The target is a bacterial RNA polymerase sigma factor of the sigma-70 family, possibly just one domain of it.

Target sequence: MEPDEVIEKYADMVYRLAIVECKNRVDADDIFQEVFIRLVKHLHKLKTEEHIKAWLIRVTLNCAKKHFTSYWSKNVTSIEDENQIEGSQTDKYEIEKEDSQVYKAVRDLPPKYKEIVHLFYFEELSILEISKLLKKKESTVKSQLFRARELLRKKLEGEF

Starting binder: MSEKEKLRIKIIKELKKIIASGKSLKELFEDVEKLAEISPPSLRRQFYIIIWLMEQALEQDLSPEEMEKEAELFKKFLRIVLNELQ

Structure prediction before any mutation:
Amino acid sequence: MEPDEVIEKYADMVYRLAIVECKNRVDADDIFQEVFIRLVKHLHKLKTEEHIKAWLIRVTLNCAKKHFTSYWSKNVTSIEDENQIEGSQTDKYEIEKEDSQVYKAVRDLPPKYKEIVHLFYFEELSILEISKLLKKKESTVKSQLFRARELLRKKLEGEF
Amino acid sequence: MSEKEKLRIKIIKELKKIIASGKSLKELFEDVEKLAEISPPSLRRQFYIIIWLMEQALEQDLSPEEMEKEAELFKKFLRIVLNELQ
Repeated sequence: MEPDEVIEKYADMVYRLAIVECKNRVDADDIFQEVFIRLVKHLHKLKTEEHIKAWLIRVTLNCAKKHFTSYWSKNVTSIEDENQIEGSQTDKYEIEKEDSQVYKAVRDLPPKYKEIVHLFYFEELSILEISKLLKKKESTVKSQLFRARELLRKKLEGEF
Repeated sequence: MSEKEKLRIKIIKELKKIIASGKSLKELFEDVEKLAEISPPSLRRQFYIIIWLMEQALEQDLSPEEMEKEAELFKKFLRIVLNELQ
């Protein structure tokens, strides 16, 4: 599979996941670019499309965790500048940031529940695939989805 | 009128009909699933999330009164989407 084909097919997925993990468009753009730079260098080692998708998700999650930790430890005073983000990559791949109250409620979940809901409903991974990706028991993934459901019900019920 | 705007108007009309109905929760899910299939991807996903939030009620041994409350809550979530479309 050619790099351009992978980028075209999975760019939206990578960007959605970066936004979910970071809540900051500047960071999401940086993560998006880093992920696909790494893909171009690593693609020749990926044998199947399933391997490419799983690799992209894993690398995106790892980049987001490292980037968030580094950002907060270095540069707390820049928060206001981030609110006025000029995101050319963000504009191109903005699909899950609409002013939907349903999507806002998902984005406002605690990080571990948001991650699992995103993987399950937005990236359409099975419980088994999520279990392997996050190195959690299937029962743990199921219980976290159940808890996420209850949090979302309560939040949307309070919205009117 | 554009095809996109015609679709939006159709979705609004169908959603209003579903919310106004006295149907069971299971029947409401079926109607929303049909509506989701003709909806743009972002809206379709919102409908499926709302169904997911409520679907466990069908597996519980709920009283008729409890089931009616679940159906009304489902309609409340649908009104959130309807208000945003209008």

Every structure and outcome here comes from prediction, and no affinity has been measured.

## Trial 1: Positions 42 and 48

The binder's S42 hydrogen-bonds to the target's Y103, while Y48, also on binder helix 3, has no lasting contact. What does S42M + Y48R do?

The pair is expected to hurt, so the starting binder remains the running best. M42 rests on the target's E96 and R48 forms a salt bridge with its E124. Hydrogen bonds to the target's Y103 and R149 disappear, which may outweigh those additions.

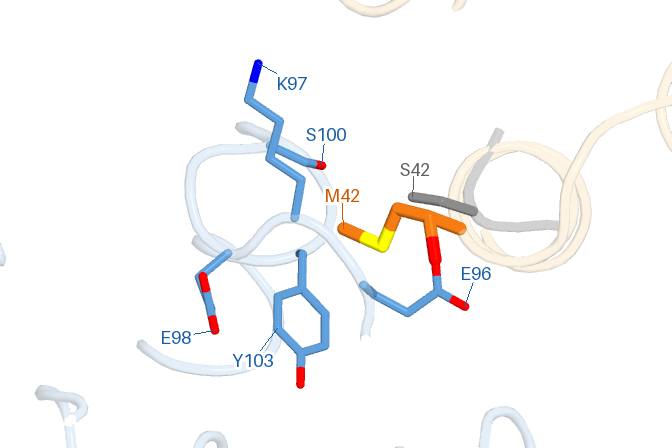
S42M near the target's E96 and Y103, with the old side chain gray, the new one orange and target residues blue. These views use one predicted model apiece and draw its polar contacts as dashes; the description keeps to bonds found in a majority of the models.

## Trial 2: Positions 42 and 52

The binder's W52 lies against the target's Y121, L145, A148, R149 and L152, hydrogen-bonding to Y121 and R149. With S42 still bonded to Y103, how does S42M + W52D fare?

It brings a predicted gain, and both swaps carry forward. M42 packs against Y103 and keeps the backbone hydrogen bond. D52 retains a bond to Y121 and forms a salt bridge with R149. Pairing that charge may repay the lost aromatic surface, though neither swap is tested alone.

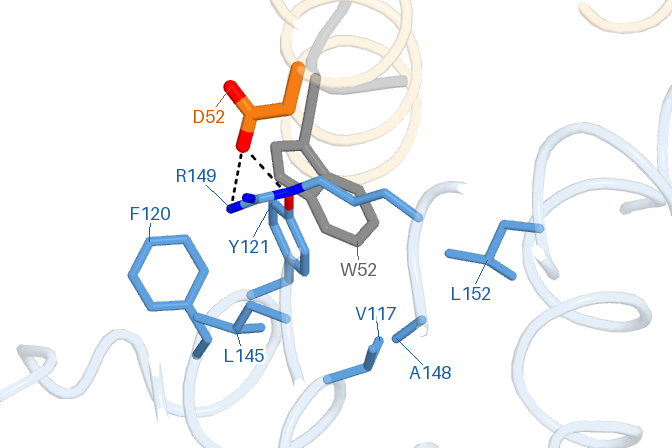
W52D among the target's Y121, L145, A148, R149 and L152.

## Trial 3: Position 48

In the running best, the binder's Y48 leans on the target's Y121. What happens with Y48R alone?

The prediction hardly moves, and Y48 stays. R48 only grazes Y121, suggesting that the contact between the two tyrosines is worth little.

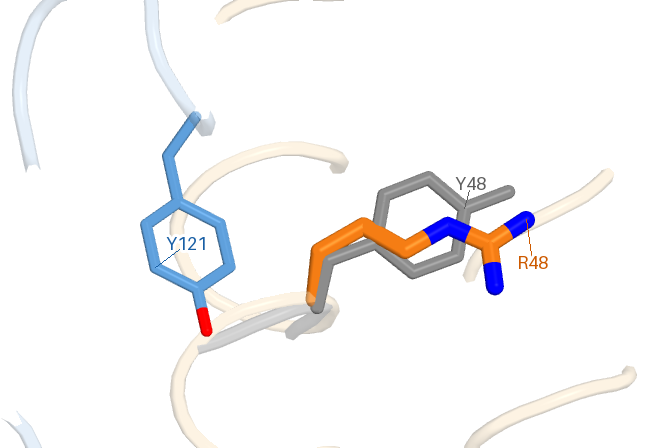
Y48R beside the target's Y121.

## Trial 4: Positions 45 and 48

The binder's R45, on helix 3, touches the target's Y103 and Y121, bonds to the F122 backbone and pairs with E124. Y48 still leans on Y121. What about R45G + Y48R?

This is expected to help and becomes the running best. G45 makes little contact, but R48 now hydrogen-bonds to the target's backbone at F120 and Y121. The binder's R44 takes over the E124 salt bridge, and M42 reaches the target's R16 and F122. Since Y48R alone was neutral, removing the long R45 side chain plausibly lets its neighbors settle into these contacts.

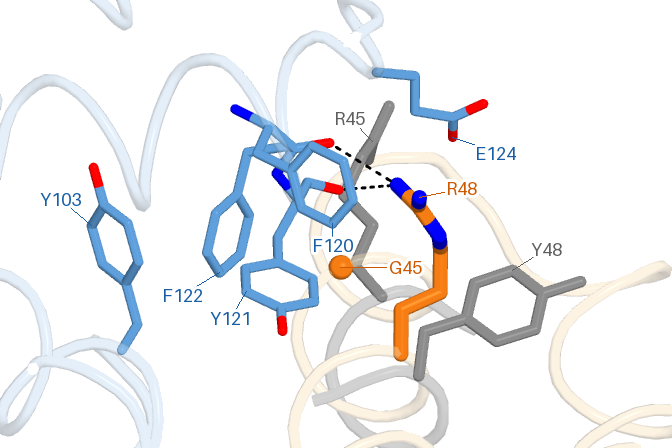
R45G + Y48R near the target's F120, Y121, F122 and E124.

## Trial 5: Positions 42 and 84

M42 now touches the target's R16, Y103 and F122. On binder helix 4, E84 meets the target's S100 and Q101, bonding to the latter's backbone. Where does M42S + E84D lead?

To no clear predicted change, so neither is kept. S42 merely brushes F122, while D84 preserves the backbone bond. A new salt bridge from R48 to the target's E124 may offset the lost packing.

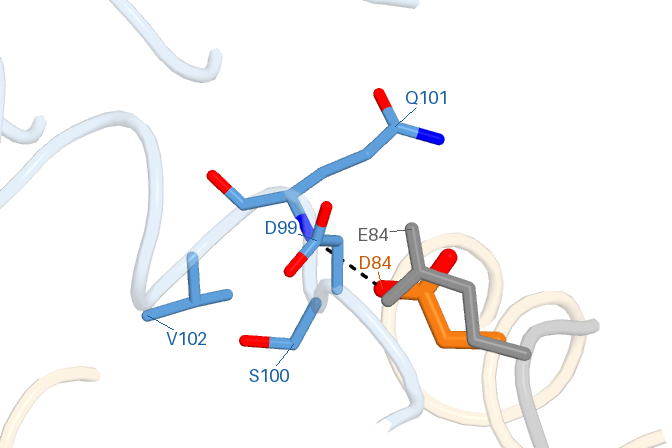
E84D beside the target's S100 and Q101.

## Trial 6: Position 42

How does M42W compare with the methionine against the target's R16, Y103 and F122?

The two are predicted to be about level, and M42 stays. W42 only skims the target's E96, K97 and F122, so the large ring apparently finds no pocket to fill.

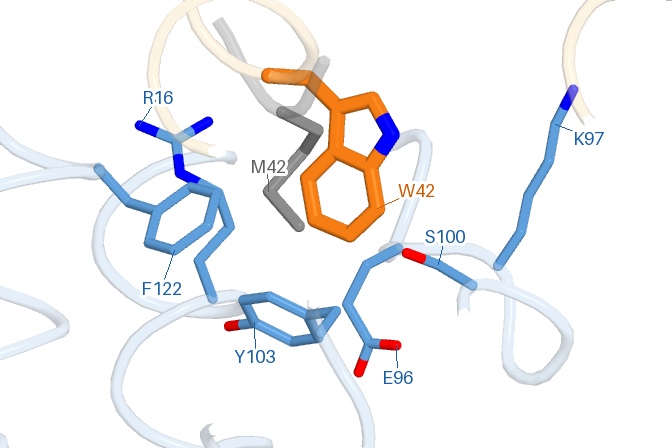
M42W near the target's R16, E96, K97, Y103 and F122.

## Trial 7: Position 81

On binder helix 4, V81 just reaches the target's V102. What comes of V81L?

No real difference is predicted, and valine remains. The longer leucine does pack against V102, but this small hydrophobic contact seems to add little.

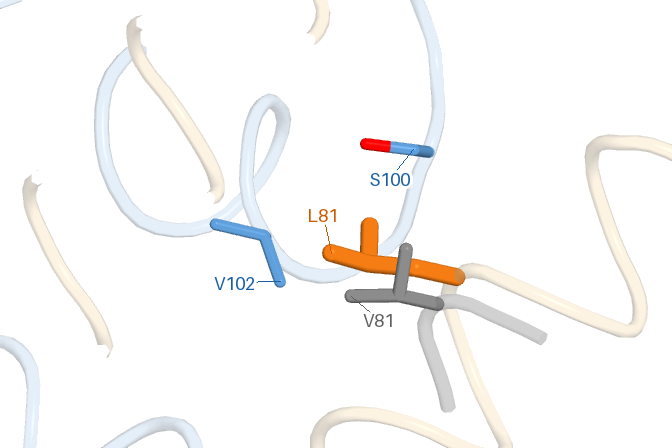
V81L near the target's S100 and V102.

## Trial 8: Positions 45 and 84

The binder's G45 sits close to the target's Y121 and F122, and E84 lies against S100 and Q101. What would you expect of G45D + E84W?

The result is a large predicted loss, and both are discarded. The binder can no longer be placed reliably, so there are no new contacts to read. Aspartate might bury a charge against aromatic rings, or tryptophan might crowd the polar site around S100. Either or both could be responsible.

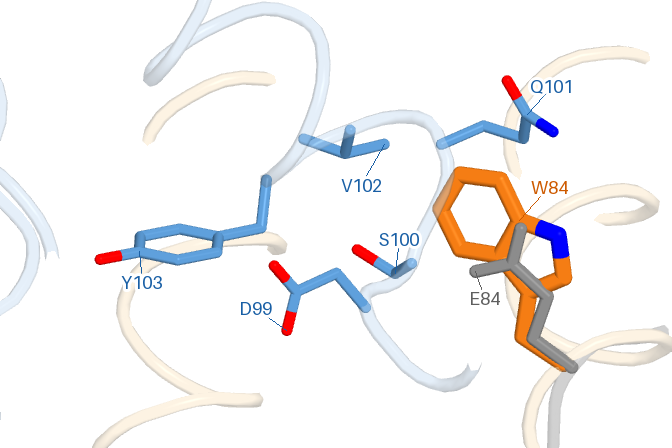
E84W near the target's S100 and Q101, with the variant laid onto the earlier design's pose.

## Trial 9: Position 48

The binder's R48 rests on the target's Y121 and bonds to the backbone there and at F120. What does R48N change?

Very little in the predicted outcome, so R48 stays. Asparagine keeps the Y121 packing without the backbone bonds, which suggests they are dispensable.

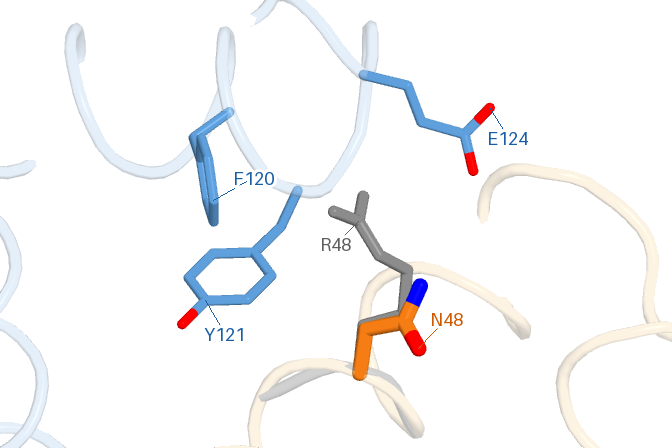
R48N near the target's F120, Y121 and E124.

## Trial 10: Positions 56 and 73

Q56, on binder helix 3, touches the target's F146 and hydrogen-bonds to R149. L73, on helix 4, meets the target's E157 and F160. How does Q56M + L73V turn out?

It is a predicted draw and is not adopted. M56 keeps the packing without the hydrogen bond, and the shorter V73 only brushes R153 and E157. The lost contacts appear to matter little.

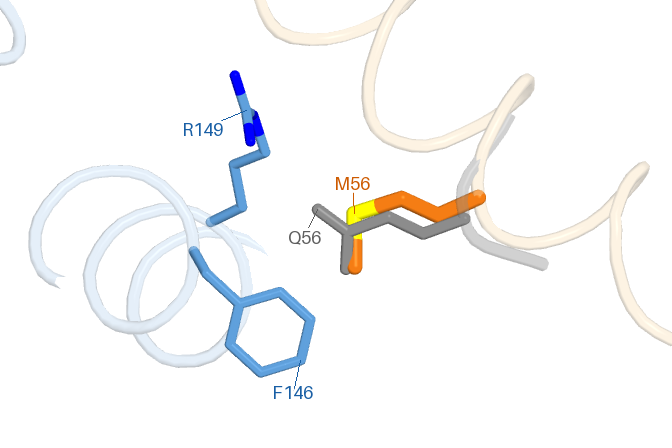
Q56M beside the target's F146 and R149.

## Trial 11: Positions 76 and 84

On binder helix 4, K76 lies against the target's F160, and E84 against S100 and Q101. What follows from K76I + E84D?

The pair is expected neither to help nor to hurt, leaving the running best unchanged. I76 still meets F160, presumably doing the job of lysine's hydrocarbon stem, and D84 again keeps the Q101 backbone bond.

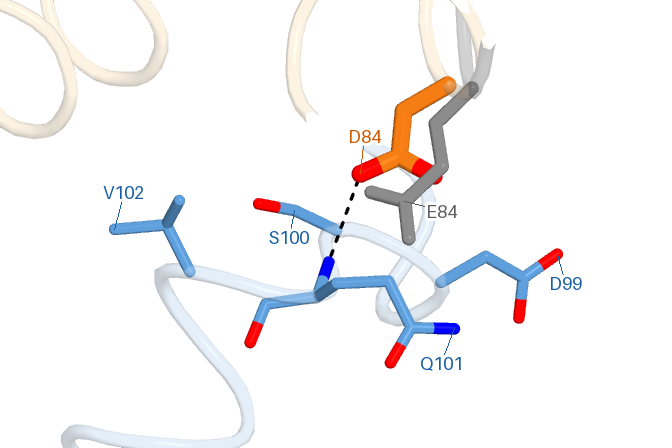
E84D next to the target's S100 and Q101.

## Trial 12: Position 46

Q46, on binder helix 3, hydrogen-bonds to the target's S100 and touches V102 and F122. What is the effect of Q46S?

The prediction stays about the same, and Q46 is retained. Serine holds only the V102 contact, so glutamine's extra reach seems optional.

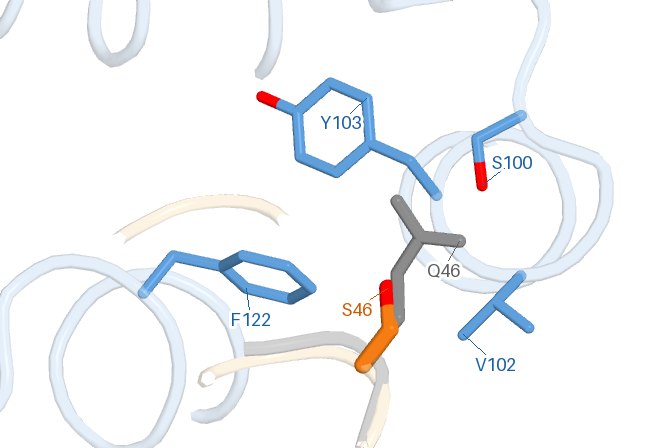
Q46S near the target's S100, V102 and F122.

## Trial 13: Positions 42 and 74

M42 spans the target's R16, Y103 and F122, while F74, on binder helix 4, grazes R153. What does M42F + F74L bring?

Neither a predicted gain nor a loss, so both are set aside. F42 meets the target's K97, S100, Y103 and F122, and L74 has no stable contact. R48 trades its backbone bonds for a salt bridge with E124, and these exchanges may cancel out.

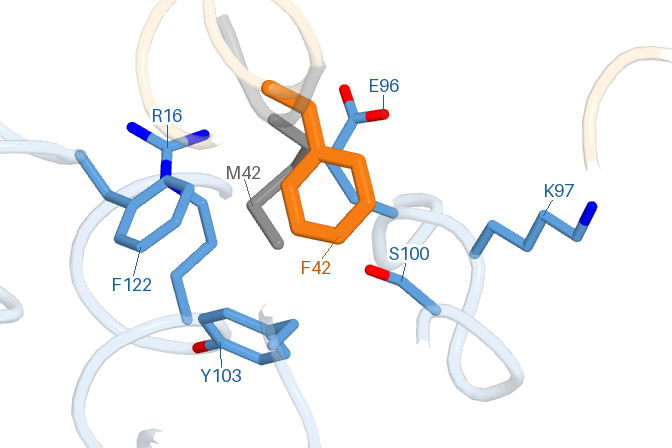
M42F near the target's R16, K97, S100, Y103 and F122.

## Trial 14: Position 70

E70, on binder helix 4, forms a salt bridge with the target's R153. How does E70D compare?

It is predicted to do about as well, and E70 stays. The shorter acid still reaches R153, probably because arginine is long and flexible.

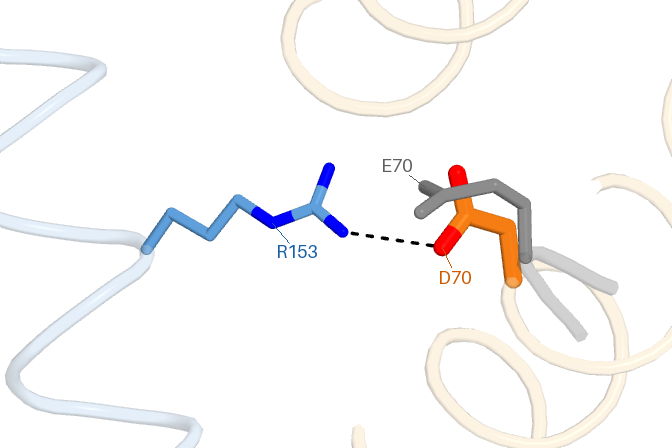
E70D beside the target's R153.

## Trial 15: Position 56

With Q56 touching the target's F146 and bonding to R149, what happens on making Q56G?

The predicted outcome is essentially unchanged, and Q56 remains. Glycine makes no lasting contact, which, together with the methionine variant, suggests that this side chain contributes little.

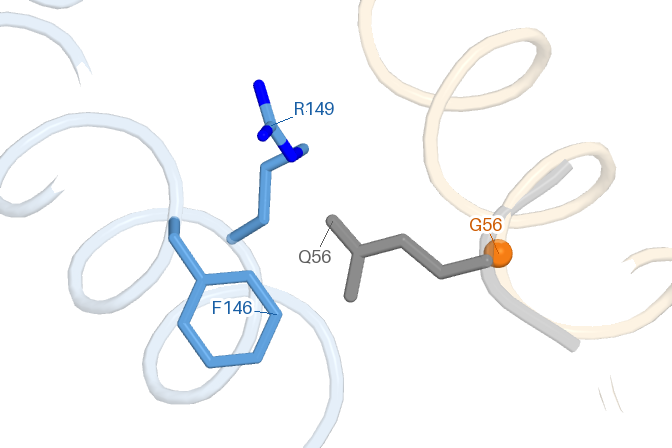
Q56G near the target's F146 and R149.

## Trial 16: Position 80

I80, on binder helix 4, sits against the target's Q101 and F160. What does I80L do?

A predicted gain makes it the running best. L80 keeps both contacts and adds the target's E159. The binder's V81 now packs against V102 and P41 against R16, though E84 loses its backbone bond and Q56 leaves F146. Leucine branches farther from the backbone than isoleucine, which may seat the helix more comfortably.

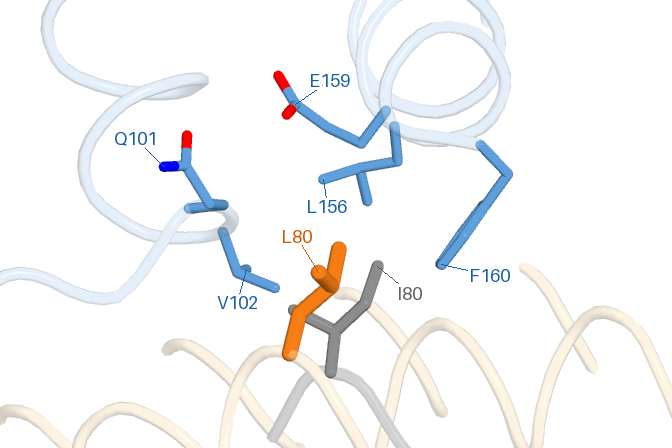
I80L among the target's Q101, E159 and F160.

## Trial 17: Positions 52 and 74

The binder's D52 bonds to the target's Y121 and pairs with R149, while F74 grazes R153. How does D52N + F74Y fare?

No appreciable change is predicted, and neither is kept. N52 hydrogen-bonds to Y121 and R149, and Y74 to R153. Either the charge at 52 is unnecessary or the new bonds compensate for it.

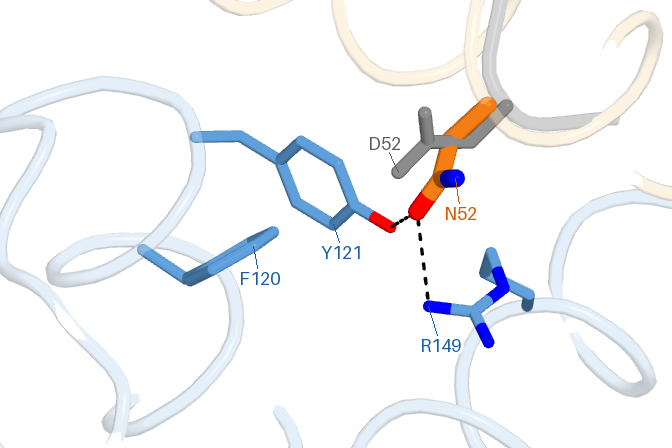
D52N near the target's Y121 and R149.

## What this target wants

The overall best carries S42M + R45G + Y48R + W52D + I80L, a large predicted gain over the start.

Final binder: MSEKEKLRIKIIKELKKIIASGKSLKELFEDVEKLAEISPPMLRGQFRIIIDLMEQALEQDLSPEEMEKEAELFKKFLRLVLNELQ

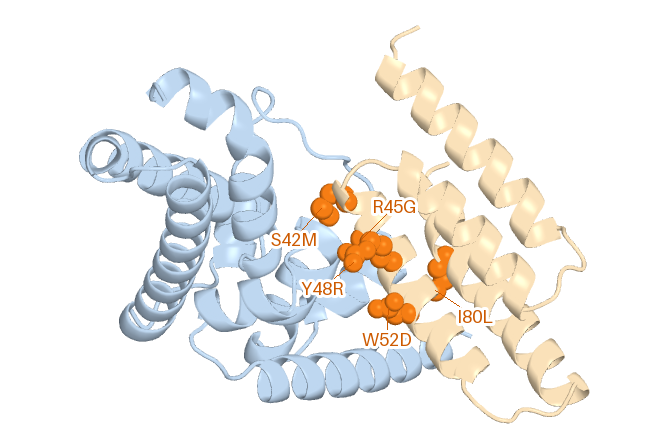
The final complex, with the target pale blue, the binder pale orange and side chains that differ from the start as orange spheres.

On binder helix 3, the predictions favor a small polar residue at 52 bonding to the target's Y121 and R149, and glycine at 45 alongside arginine or asparagine at 48. The binder's R44 pairs with E124, while its hydrophobic I49 covers Y121, F122 and L152 and its L53 lies along R149 and R153. These three positions are never swapped, so their roles are inferred from contacts.

On helix 4, the predictions favor leucine over isoleucine at 80, beside the untested F77, which covers the target's L156, E157 and F160. Either acid serves at 70, opposite R153, and at 84, beside S100.

Binder positions 42, 46 and 56 tolerate varied side chains, and extra bulk at 42 or 81 brings no predicted benefit. The combinations to avoid are S42M + Y48R in the starting binder and, above all, aspartate at 45 with tryptophan at 84.